# Swapping side chains on a minibinder against the ribonuclease P protein

The surface this binder covers is mostly helical and rich in positive charge. Arginines project from it in a cluster, and beside them lies a nonpolar patch built around an alanine and a phenylalanine. It belongs to the ribonuclease P protein component from Hyphomicrobiales.

Target sequence: MTRLKKRAEFVAAAKGSRTERRAFVVQARPRGAGTTTDDVEPARFGFTVTKRTVAKAVERNRIRRRLRAAASACAPKARLGCDYVLIGRPEALTIAFADLVGDLAGALERLDRALDPSRGGKAGRSTAKRSERPGGPAGPPPETRR

The binder is a helical miniprotein of 79 residues.

Starting sequence: MARLKRQLMRDARNLRRAARAGDKRGSAGYIRSIKRKAKLKPSLDAIVDAAEEMMANLRRGRSISALIDELFEMLEVLN

Folding the sequences together gives this model.
Amino acid sequence: MTRLKKRAEFVAAAKGSRTERRAFVVQARPRGAGTTTDDVEPARFGFTVTKRTVAKAVERNRIRRRLRAAASACAPKARLGCDYVLIGRPEALTIAFADLVGDLAGALERLDRALDPSRGGKAGRSTAKRSERPGGPAGPPPETRR
Amino acid sequence: MARLKRQLMRDARNLRRAARAGDKRGSAGYIRSIKRKAKLKPSLDAIVDAAEEMMANLRRGRSISALIDELFEMLEVLN
């Protein structure tokens, strides 16, 4: 599993698609044009938990670690060339780990449908090739919390 | 992965036994073994992170039992 490292990548993901679950929020976007290999590169994951949401650093570390482990288990469900940011909620401390993994798998499946450019069915006259040729829309993220 | 999972599970059981016995030197050895094995796969980086926090807590005289529980949770889903 590849990790997001740059603050700008988190900011960009917040402008993308999102879905919410009881223990986290997921933001997702395709990496836009800018490199010729973005669409074939592995999905990247970022993890955030704010001090406002979870005051104790030990608890924030535990949430981030649980989300990282769940993301590693779910990585095959993530779309190539896309960035994902998981925003931890306090319930991520106490939810059973199997349920955390299951909730994330469902969130990624929903986001995969939202990120799929072929979902429009008929591509025809809509200039989908021309207007979409540039590859990709975007949505950025959360603040960096570290 | 199946062999690596079995090796990590054995280390985790030995770590739990050492920690319950107050054997800090033995615990540190098993933590290092877990970290070394988990580094073989990028998908196990959360286990590496847990092992690092265990070592830090062990050096500070803090409990590692909650981190050991987390380790077992993560190992259970590797299949």
């Amino acid at each position: 599993m590849t990790r997001l490292k740059k603050r700008a990548e988190f900011v960009a993901a917040a402008k993308g698609s999102r879905t919410e679950r009881r223990a986290f929020v997921v933001q997702a976007r395709p990496r836009g044009a800018g490199t010729t290999t973005d669409d074939v590169e592995p999905a990247r994951f970022g993890f955030t938990v704010t001090k406002r949401t979870v005051a104790k650093a030990v608890e924030r570390n535990r949430i981030r670690r649980r989300l990282r482990a769940a993301a590693s288990a779910c990585a095959p469900k993530a779309r190539l060339g896309c960035d994902y940011v998981l925003i931890g909620r306090p319930e991520a401390l106490t939810i059973a780990f199997a349920d955390l993994v299951g909730d994330l798998a469902g969130a990624l499946e929903r986001l995969d449908r939202a990120l799929d450019p072929s979902r429009g069915g008929k591509a025809g006259r809509s200039t989908a090739k021309r207007s979409e040729r540039p590859g990709g829309p975007a949505g950025p993220p959360p603040e960096t919390r570290r | 992965m199946a062999r690596l999972k079995r090796q990590l599970m054995r280390d985790a059981r030995n770590l739990r036994r050492a920690a319950r016995a107050g054997d800090k030197r033995g615990s540190a050895g098993y933590i290092r073994s877990i970290k070394r094995k988990a580094k073989l796969k990028p998908s196990l980086d959360a286990i590496v992170d847990a092992a690092e926090e265990m070592m830090a807590n062990l050096r500070r005289g803090r409990s590692i039992s909650a981190l050991i529980d987390e380790l077992f949770e993560m190992l259970e889903v590797l299949n």

All structures here are models, so read every effect on binding as a prediction rather than a measurement.

At the start, the binder faces the target with helices 3 and 4. Its acidic residues D45, D49, E53, E70 and E73 form salt bridges among the target's R62, R65, R66 and R68. Binder A46 and M74 rest against target A69, and binder V77 against target F97. Each step makes one swap in the baseline, the best design so far.

## Step 1: L67D

Binder L67, on helix 4, only grazes target R65. With aspartate there, computed binding goes down sharply, and no reliable bound arrangement emerges. An acid near arginines looks attractive, but the leucine may be needed to hold the binder's own helices together. The baseline stays.

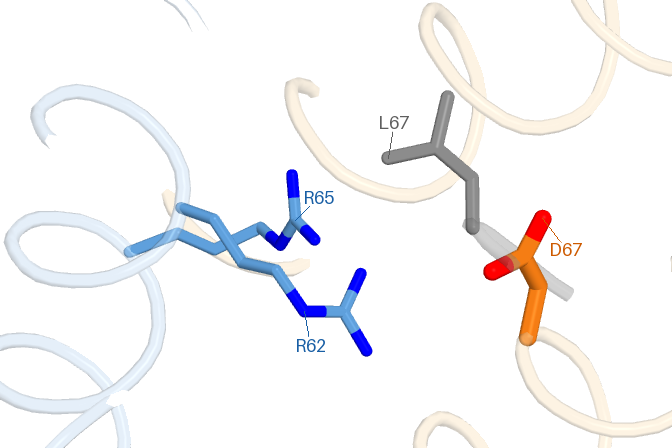
L67D, with the old side chain in gray, the new one in orange, and target R62 and R65 in blue. Only one of the repeated predictions is pictured each time, with dashes for its possible hydrogen bonds; the discussion ignores those that don't recur across predictions.

## Step 2: E73F

On helix 4, binder E73 forms a salt bridge with target R66 and leans on target F97. The phenylalanine variant is a far poorer predicted binder and is set aside. It has no dependable placement on the target, perhaps because a rigid ring is too bulky for this spot.

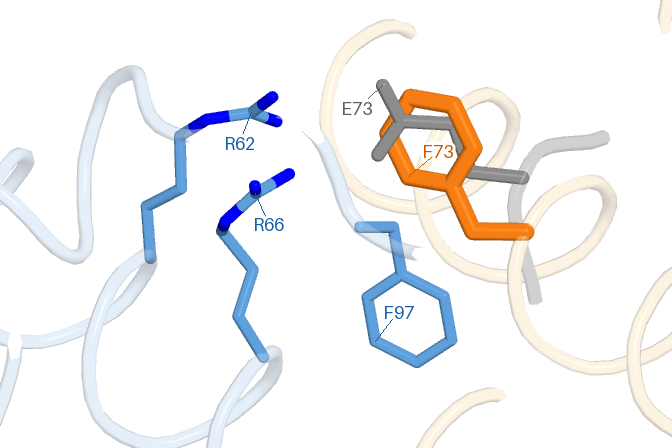
E73F beside target R62, R66 and F97.

## Step 3: E53Y

Tyrosine replaces binder E53, a helix 3 residue paired with target R65. The calculation strongly disfavors the swap.

The ring lies against R65 but cannot balance its charge. Binder D49 also loses its hold on R65, and binder D45 trades its salt bridge with target R68 for a hydrogen bond to the backbone of target M1. New contacts from binder M74 to target F97 and from binder V77 to target A98 apparently cannot repay the lost charge pairing. E53 stays.

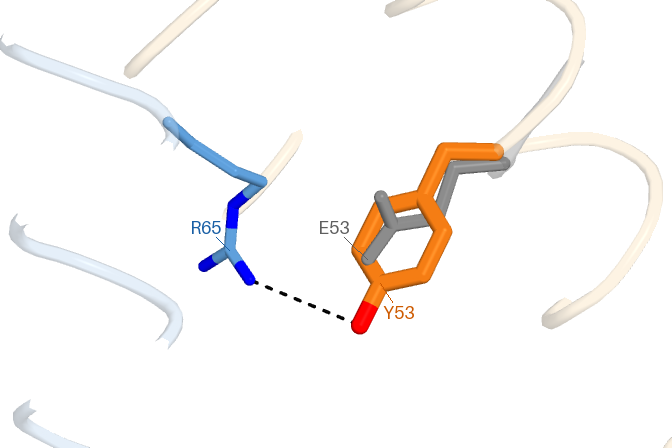
E53Y and target R65, with the old binder laid onto the new pose.

## Step 4: D45Q

Binder D45, on helix 3, makes a salt bridge with target R68. Swapping it for glutamine is expected to hurt badly, and the model cannot place the variant with confidence. A neutral amide can still make hydrogen bonds, so the missing charge is a likely cause. The baseline is unchanged.

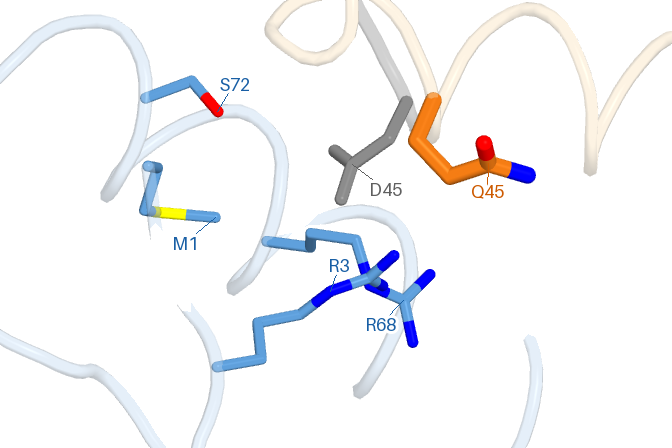
D45Q among target M1, R3, R68 and S72.

## Step 5: D45W

The same binder aspartate, the partner of target R68, now becomes tryptophan. Computed binding goes down, though less steeply than with glutamine. The indole rests against R68, and contact between an aromatic ring and arginine may recover part of what the salt bridge provides. D45 is retained.

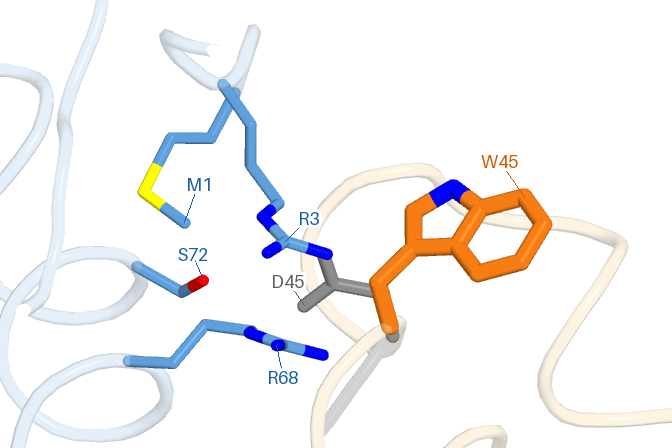
D45W with target M1, R3, R68 and S72.

## Step 6: A46E

Binder A46, on helix 3, sits against target A69. Glutamate in its place gives a much poorer predicted binder, with no trustworthy model of the complex. Despite the arginines nearby, a spot where alanine meets alanine probably has little room for a long, charged side chain. The swap is dropped.

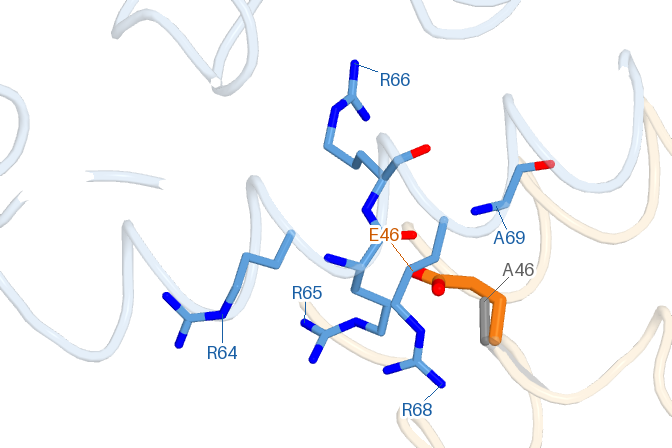
A46E laid onto the earlier design's pose, with target R64, R65, R66, R68 and A69.

## Step 7: M74F

Binder M74 reaches from helix 4 to target A69. Changing it to phenylalanine is favored by the calculation.

The ring keeps the A69 contact and also meets target R65, R66 and F97. Arginine has a hydrocarbon stem beneath its charged tip, so even a basic surface can offer nonpolar packing. Phenylalanine probably fills the space among these residues more completely than the slender, flexible methionine. M74F enters the baseline.

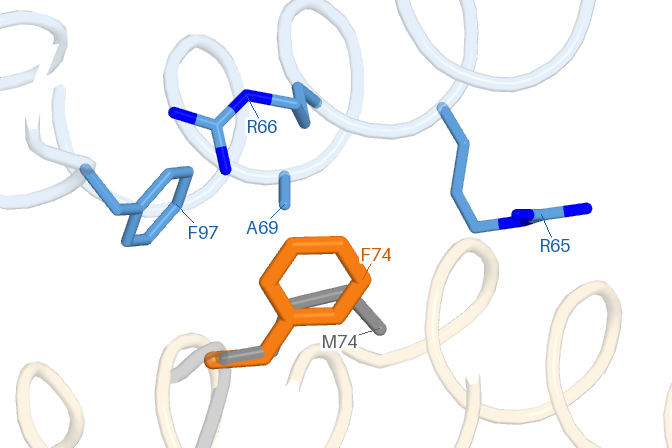
M74F among target R65, R66, A69 and F97.

## Step 8: E73G

Glycine removes the side chain of binder E73, which pairs with target R66 and lies against target F97. The result is a better predicted binder.

G73 only brushes F97. Elsewhere, binder A50 comes back into contact with target R65, while binder E70 stops packing against that arginine. These contacts do not clearly explain why giving up a salt bridge helps, though the extra room may let the helices settle differently. The baseline now carries M74F and E73G.

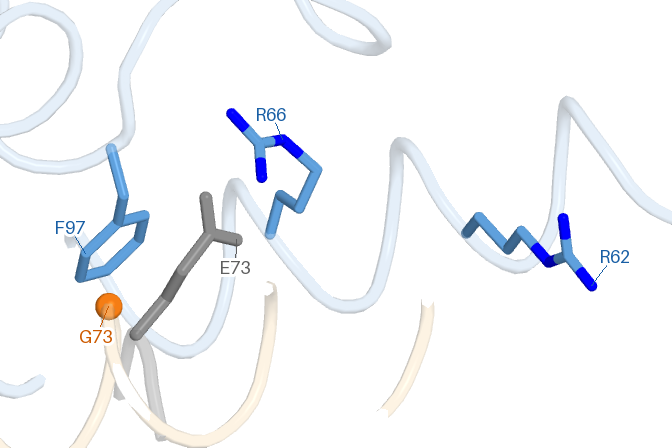
E73G near target R62, R66 and F97.

## Step 9: A46W

Tryptophan takes the place of binder A46, whose methyl group touches target A69. Computed binding falls steeply, and no convincing docked structure results. As with glutamate, the likely trouble is size, since a large ring could hold helix 3 away from the target. The alanine remains.

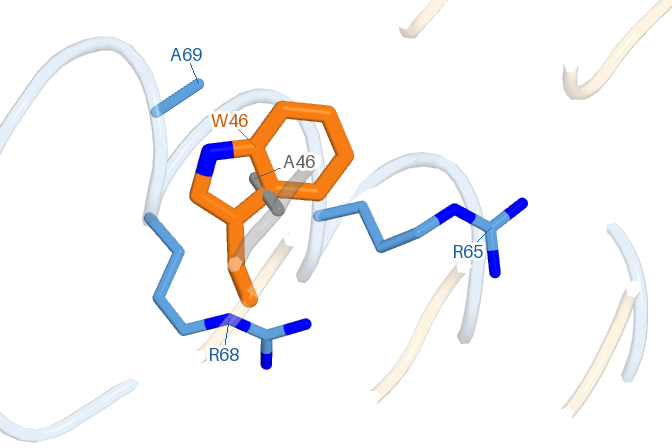
A46W with target R65, R68 and A69.

## Step 10: R60Q

Binder R60, on helix 3, has no lasting contact with the target. With glutamine there, computed binding is essentially unchanged. Q60 makes no consistent contact either, which suggests that this position is too remote for its charge to matter much. The swap is not carried forward.

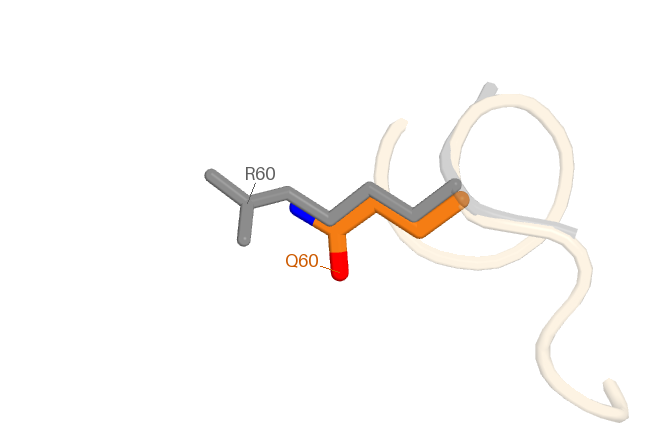
R60Q, with no target residue close enough to be drawn.

## Step 11: G73I

Binder G73, in faint contact with target F97, becomes isoleucine. This is strongly disfavored by the calculation, which leaves the binder's position uncertain. A nonpolar group might seem a good neighbor for F97, but isoleucine branches right beside the backbone and may crowd the interface. Glycine stays.

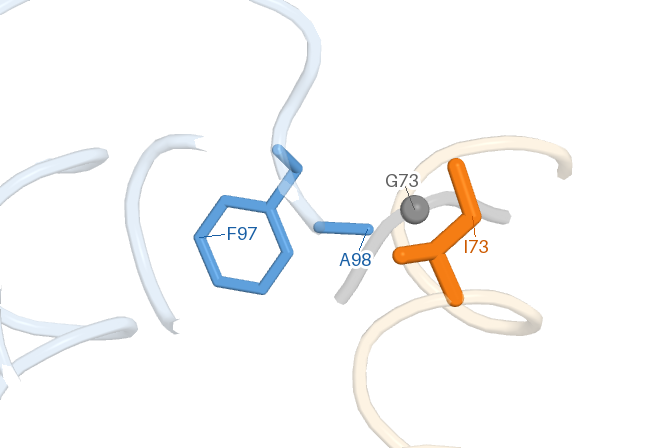
G73I beside target F97 and A98.

## Step 12: E70W

In the current baseline, binder E70 on helix 4 forms a salt bridge with target R65. Tryptophan here makes a far poorer predicted binder, without a well-defined binding mode. Lost charge, added bulk or both could be responsible, and this swap cannot separate them. E70 is kept.

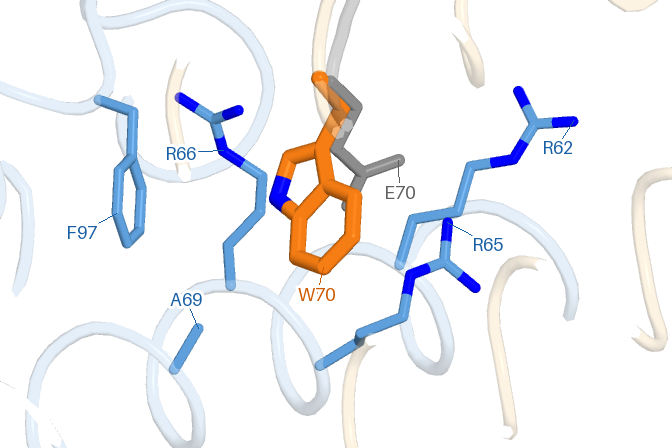
E70W laid onto the earlier design's pose, with target R62, R65, R66, A69 and F97.

## Step 13: E53Q

Binder E53 now lies along target R62 and makes salt bridges with R62 and R65. When it becomes glutamine, computed binding goes down by a wide margin.

Q53 hardly reaches R65, and binder A50 loses its contact with that arginine. Glutamine has nearly the shape of glutamate, so this result, together with the tyrosine swap, points to charge as what matters here. The baseline holds.

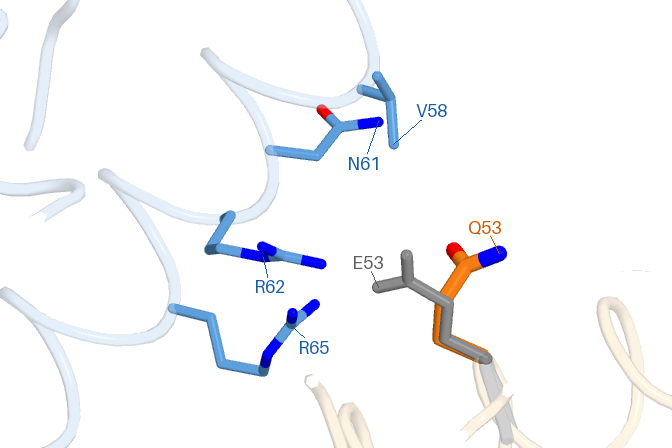
E53Q with target V58, N61, R62 and R65.

## Step 14: G73W

Binder G73, which just skims target F97, is swapped for tryptophan. The change is expected to hurt greatly and yields no reliable complex. Phenylalanine, isoleucine and tryptophan have all fared badly here, while glycine outdoes the flexible glutamate, a pattern consistent with limited space. G73 remains.

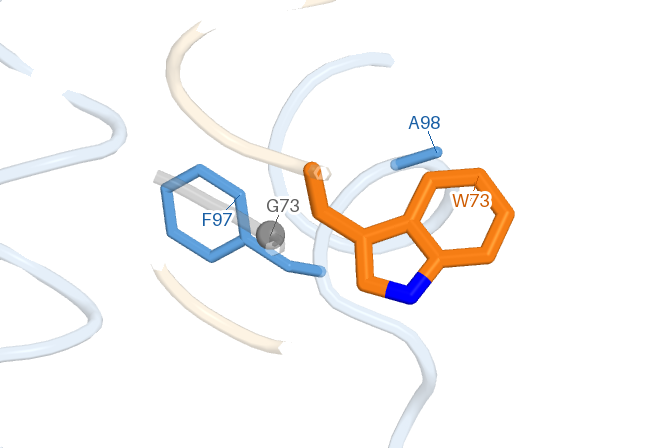
G73W next to target F97 and A98.

## Step 15: F74V

Valine replaces binder F74, whose ring nestles among target R65, R66, A69 and F97. The variant is a much poorer predicted binder. V74 still touches A69 and F97 but falls short of the arginines. Taken with the methionine result, this suggests that the position needs reach and breadth as well as nonpolar character. F74 stays.

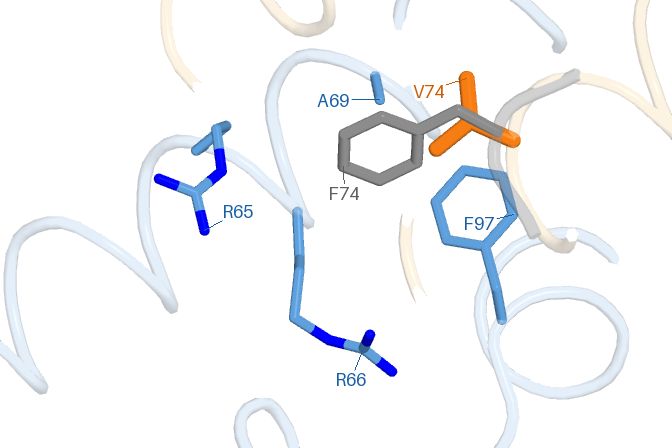
F74V among target R65, R66, A69 and F97.

## Step 16: A46L

Binder A46, the neighbor of target A69, becomes leucine. The calculation heavily disfavors it and finds no settled way to dock the binder. Leucine is nonpolar and comfortable in helices, so size is the simplest explanation it shares with glutamate and tryptophan. The baseline keeps alanine.

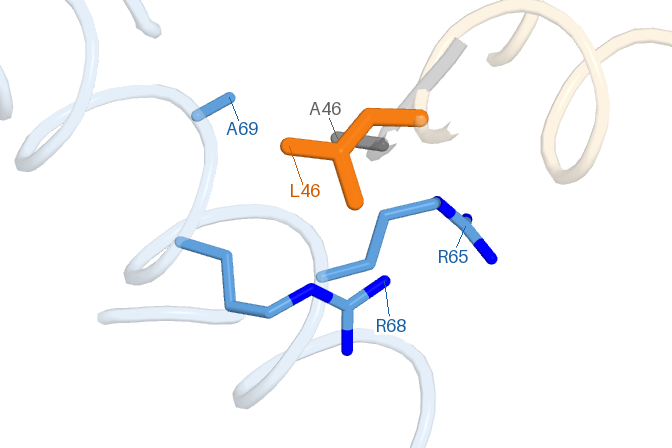
A46L near target R65, R68 and A69.

## Step 17: L67D

Aspartate again replaces binder L67, still in marginal contact with target R65, this time alongside F74 and G73. Computed binding drops far below the baseline, so the swap is discarded.

Here D67 does form a salt bridge, with target R62, and the contacts therefore do not account for the loss. Aspartate is a weak helix former and a poor substitute for leucine in nonpolar packing, so the cost may lie within the binder.

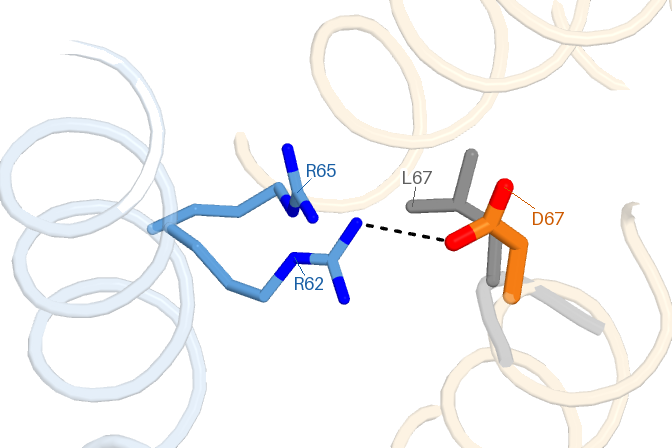
L67D with target R62 and R65.

## Step 18: D45P

Proline replaces binder D45, the helix 3 acid paired with target R68. This is expected to hurt severely. P45 has no persistent contact with the target. Proline may disturb the helix, but the loss of charge is what all the swaps at this position have in common. The aspartate stays.

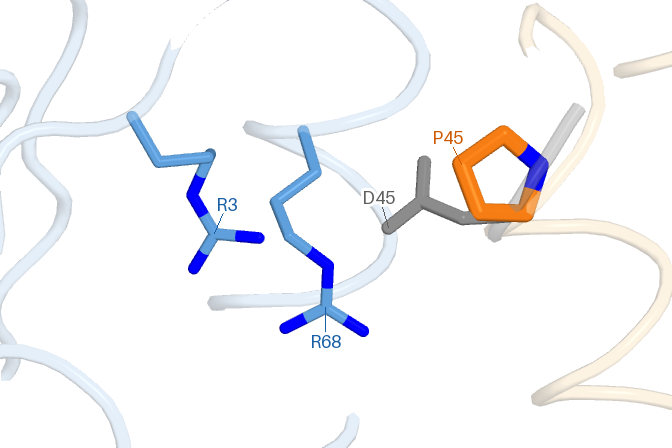
D45P beside target R3 and R68.

## Step 19: D49N

From helix 3, binder D49 presses against target R65 and forms salt bridges with R65 and R68. Its neutral counterpart, asparagine, gives a far poorer predicted binder. N49 still lies against R65 and hydrogen-bonds to it, but the salt bridges are gone. Similar shape apparently cannot stand in for charge, and D49 is retained.

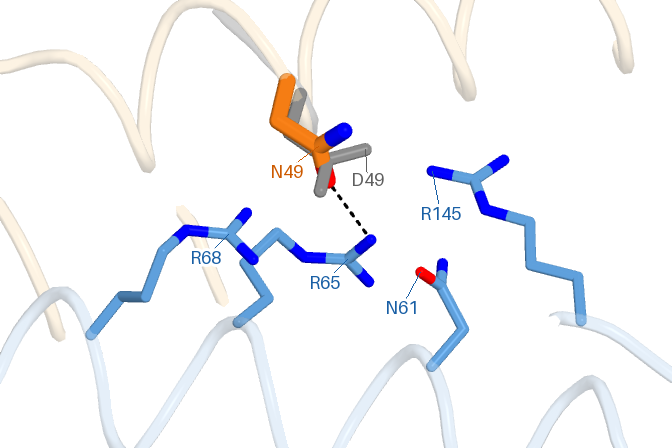
D49N with target N61, R65, R68 and R145.

## The design with E73G and M74F

The best design overall is the baseline reached in step 8. It carries M74F and E73G and is a far better predicted binder than the starting design, with a confidently modeled interface.

Final sequence: MARLKRQLMRDARNLRRAARAGDKRGSAGYIRSIKRKAKLKPSLDAIVDAAEEMMANLRRGRSISALIDELFGFLEVLN

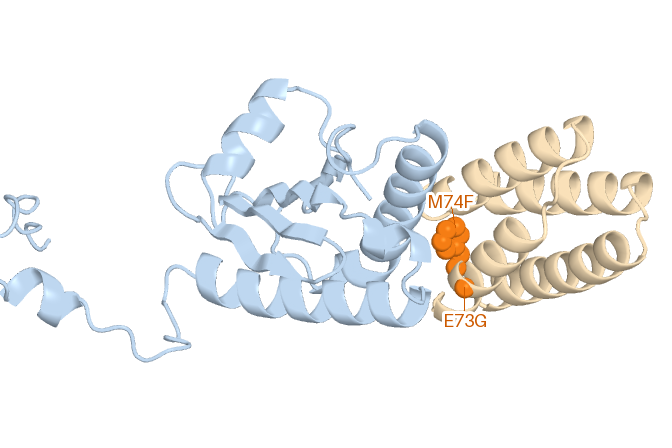
The whole final complex, with the target in pale blue, the binder in pale orange, and the changes E73G and M74F as orange spheres.

## What this target wants from a binder

The predictions favor acids facing the target's arginines: binder D45 with R68, D49 with R65 and R68, E53 with R62 and R65, and E70 with R65. The case for charge is clearest at binder positions 49 and 53, where even amides of matching shape sharply lower computed binding.

On the nonpolar patch, the predictions favor side chains sized to fit. Binder position 74 does best with a phenylalanine that spans target R65, R66, A69 and F97. Binder position 46 prefers a small alanine against target A69, and position 73 prefers glycine among the residues tried. Binder A50, against target R65, and V77, against target F97 and V101, complete the interface, though neither is varied here.

The calculations argue against neutralizing those acids, adding bulk at binder positions 46 or 73, shrinking F74, or replacing L67 with aspartate. A salt bridge has to be judged in its setting: computed binding goes up when E73G gives one away, and down when L67D gains one.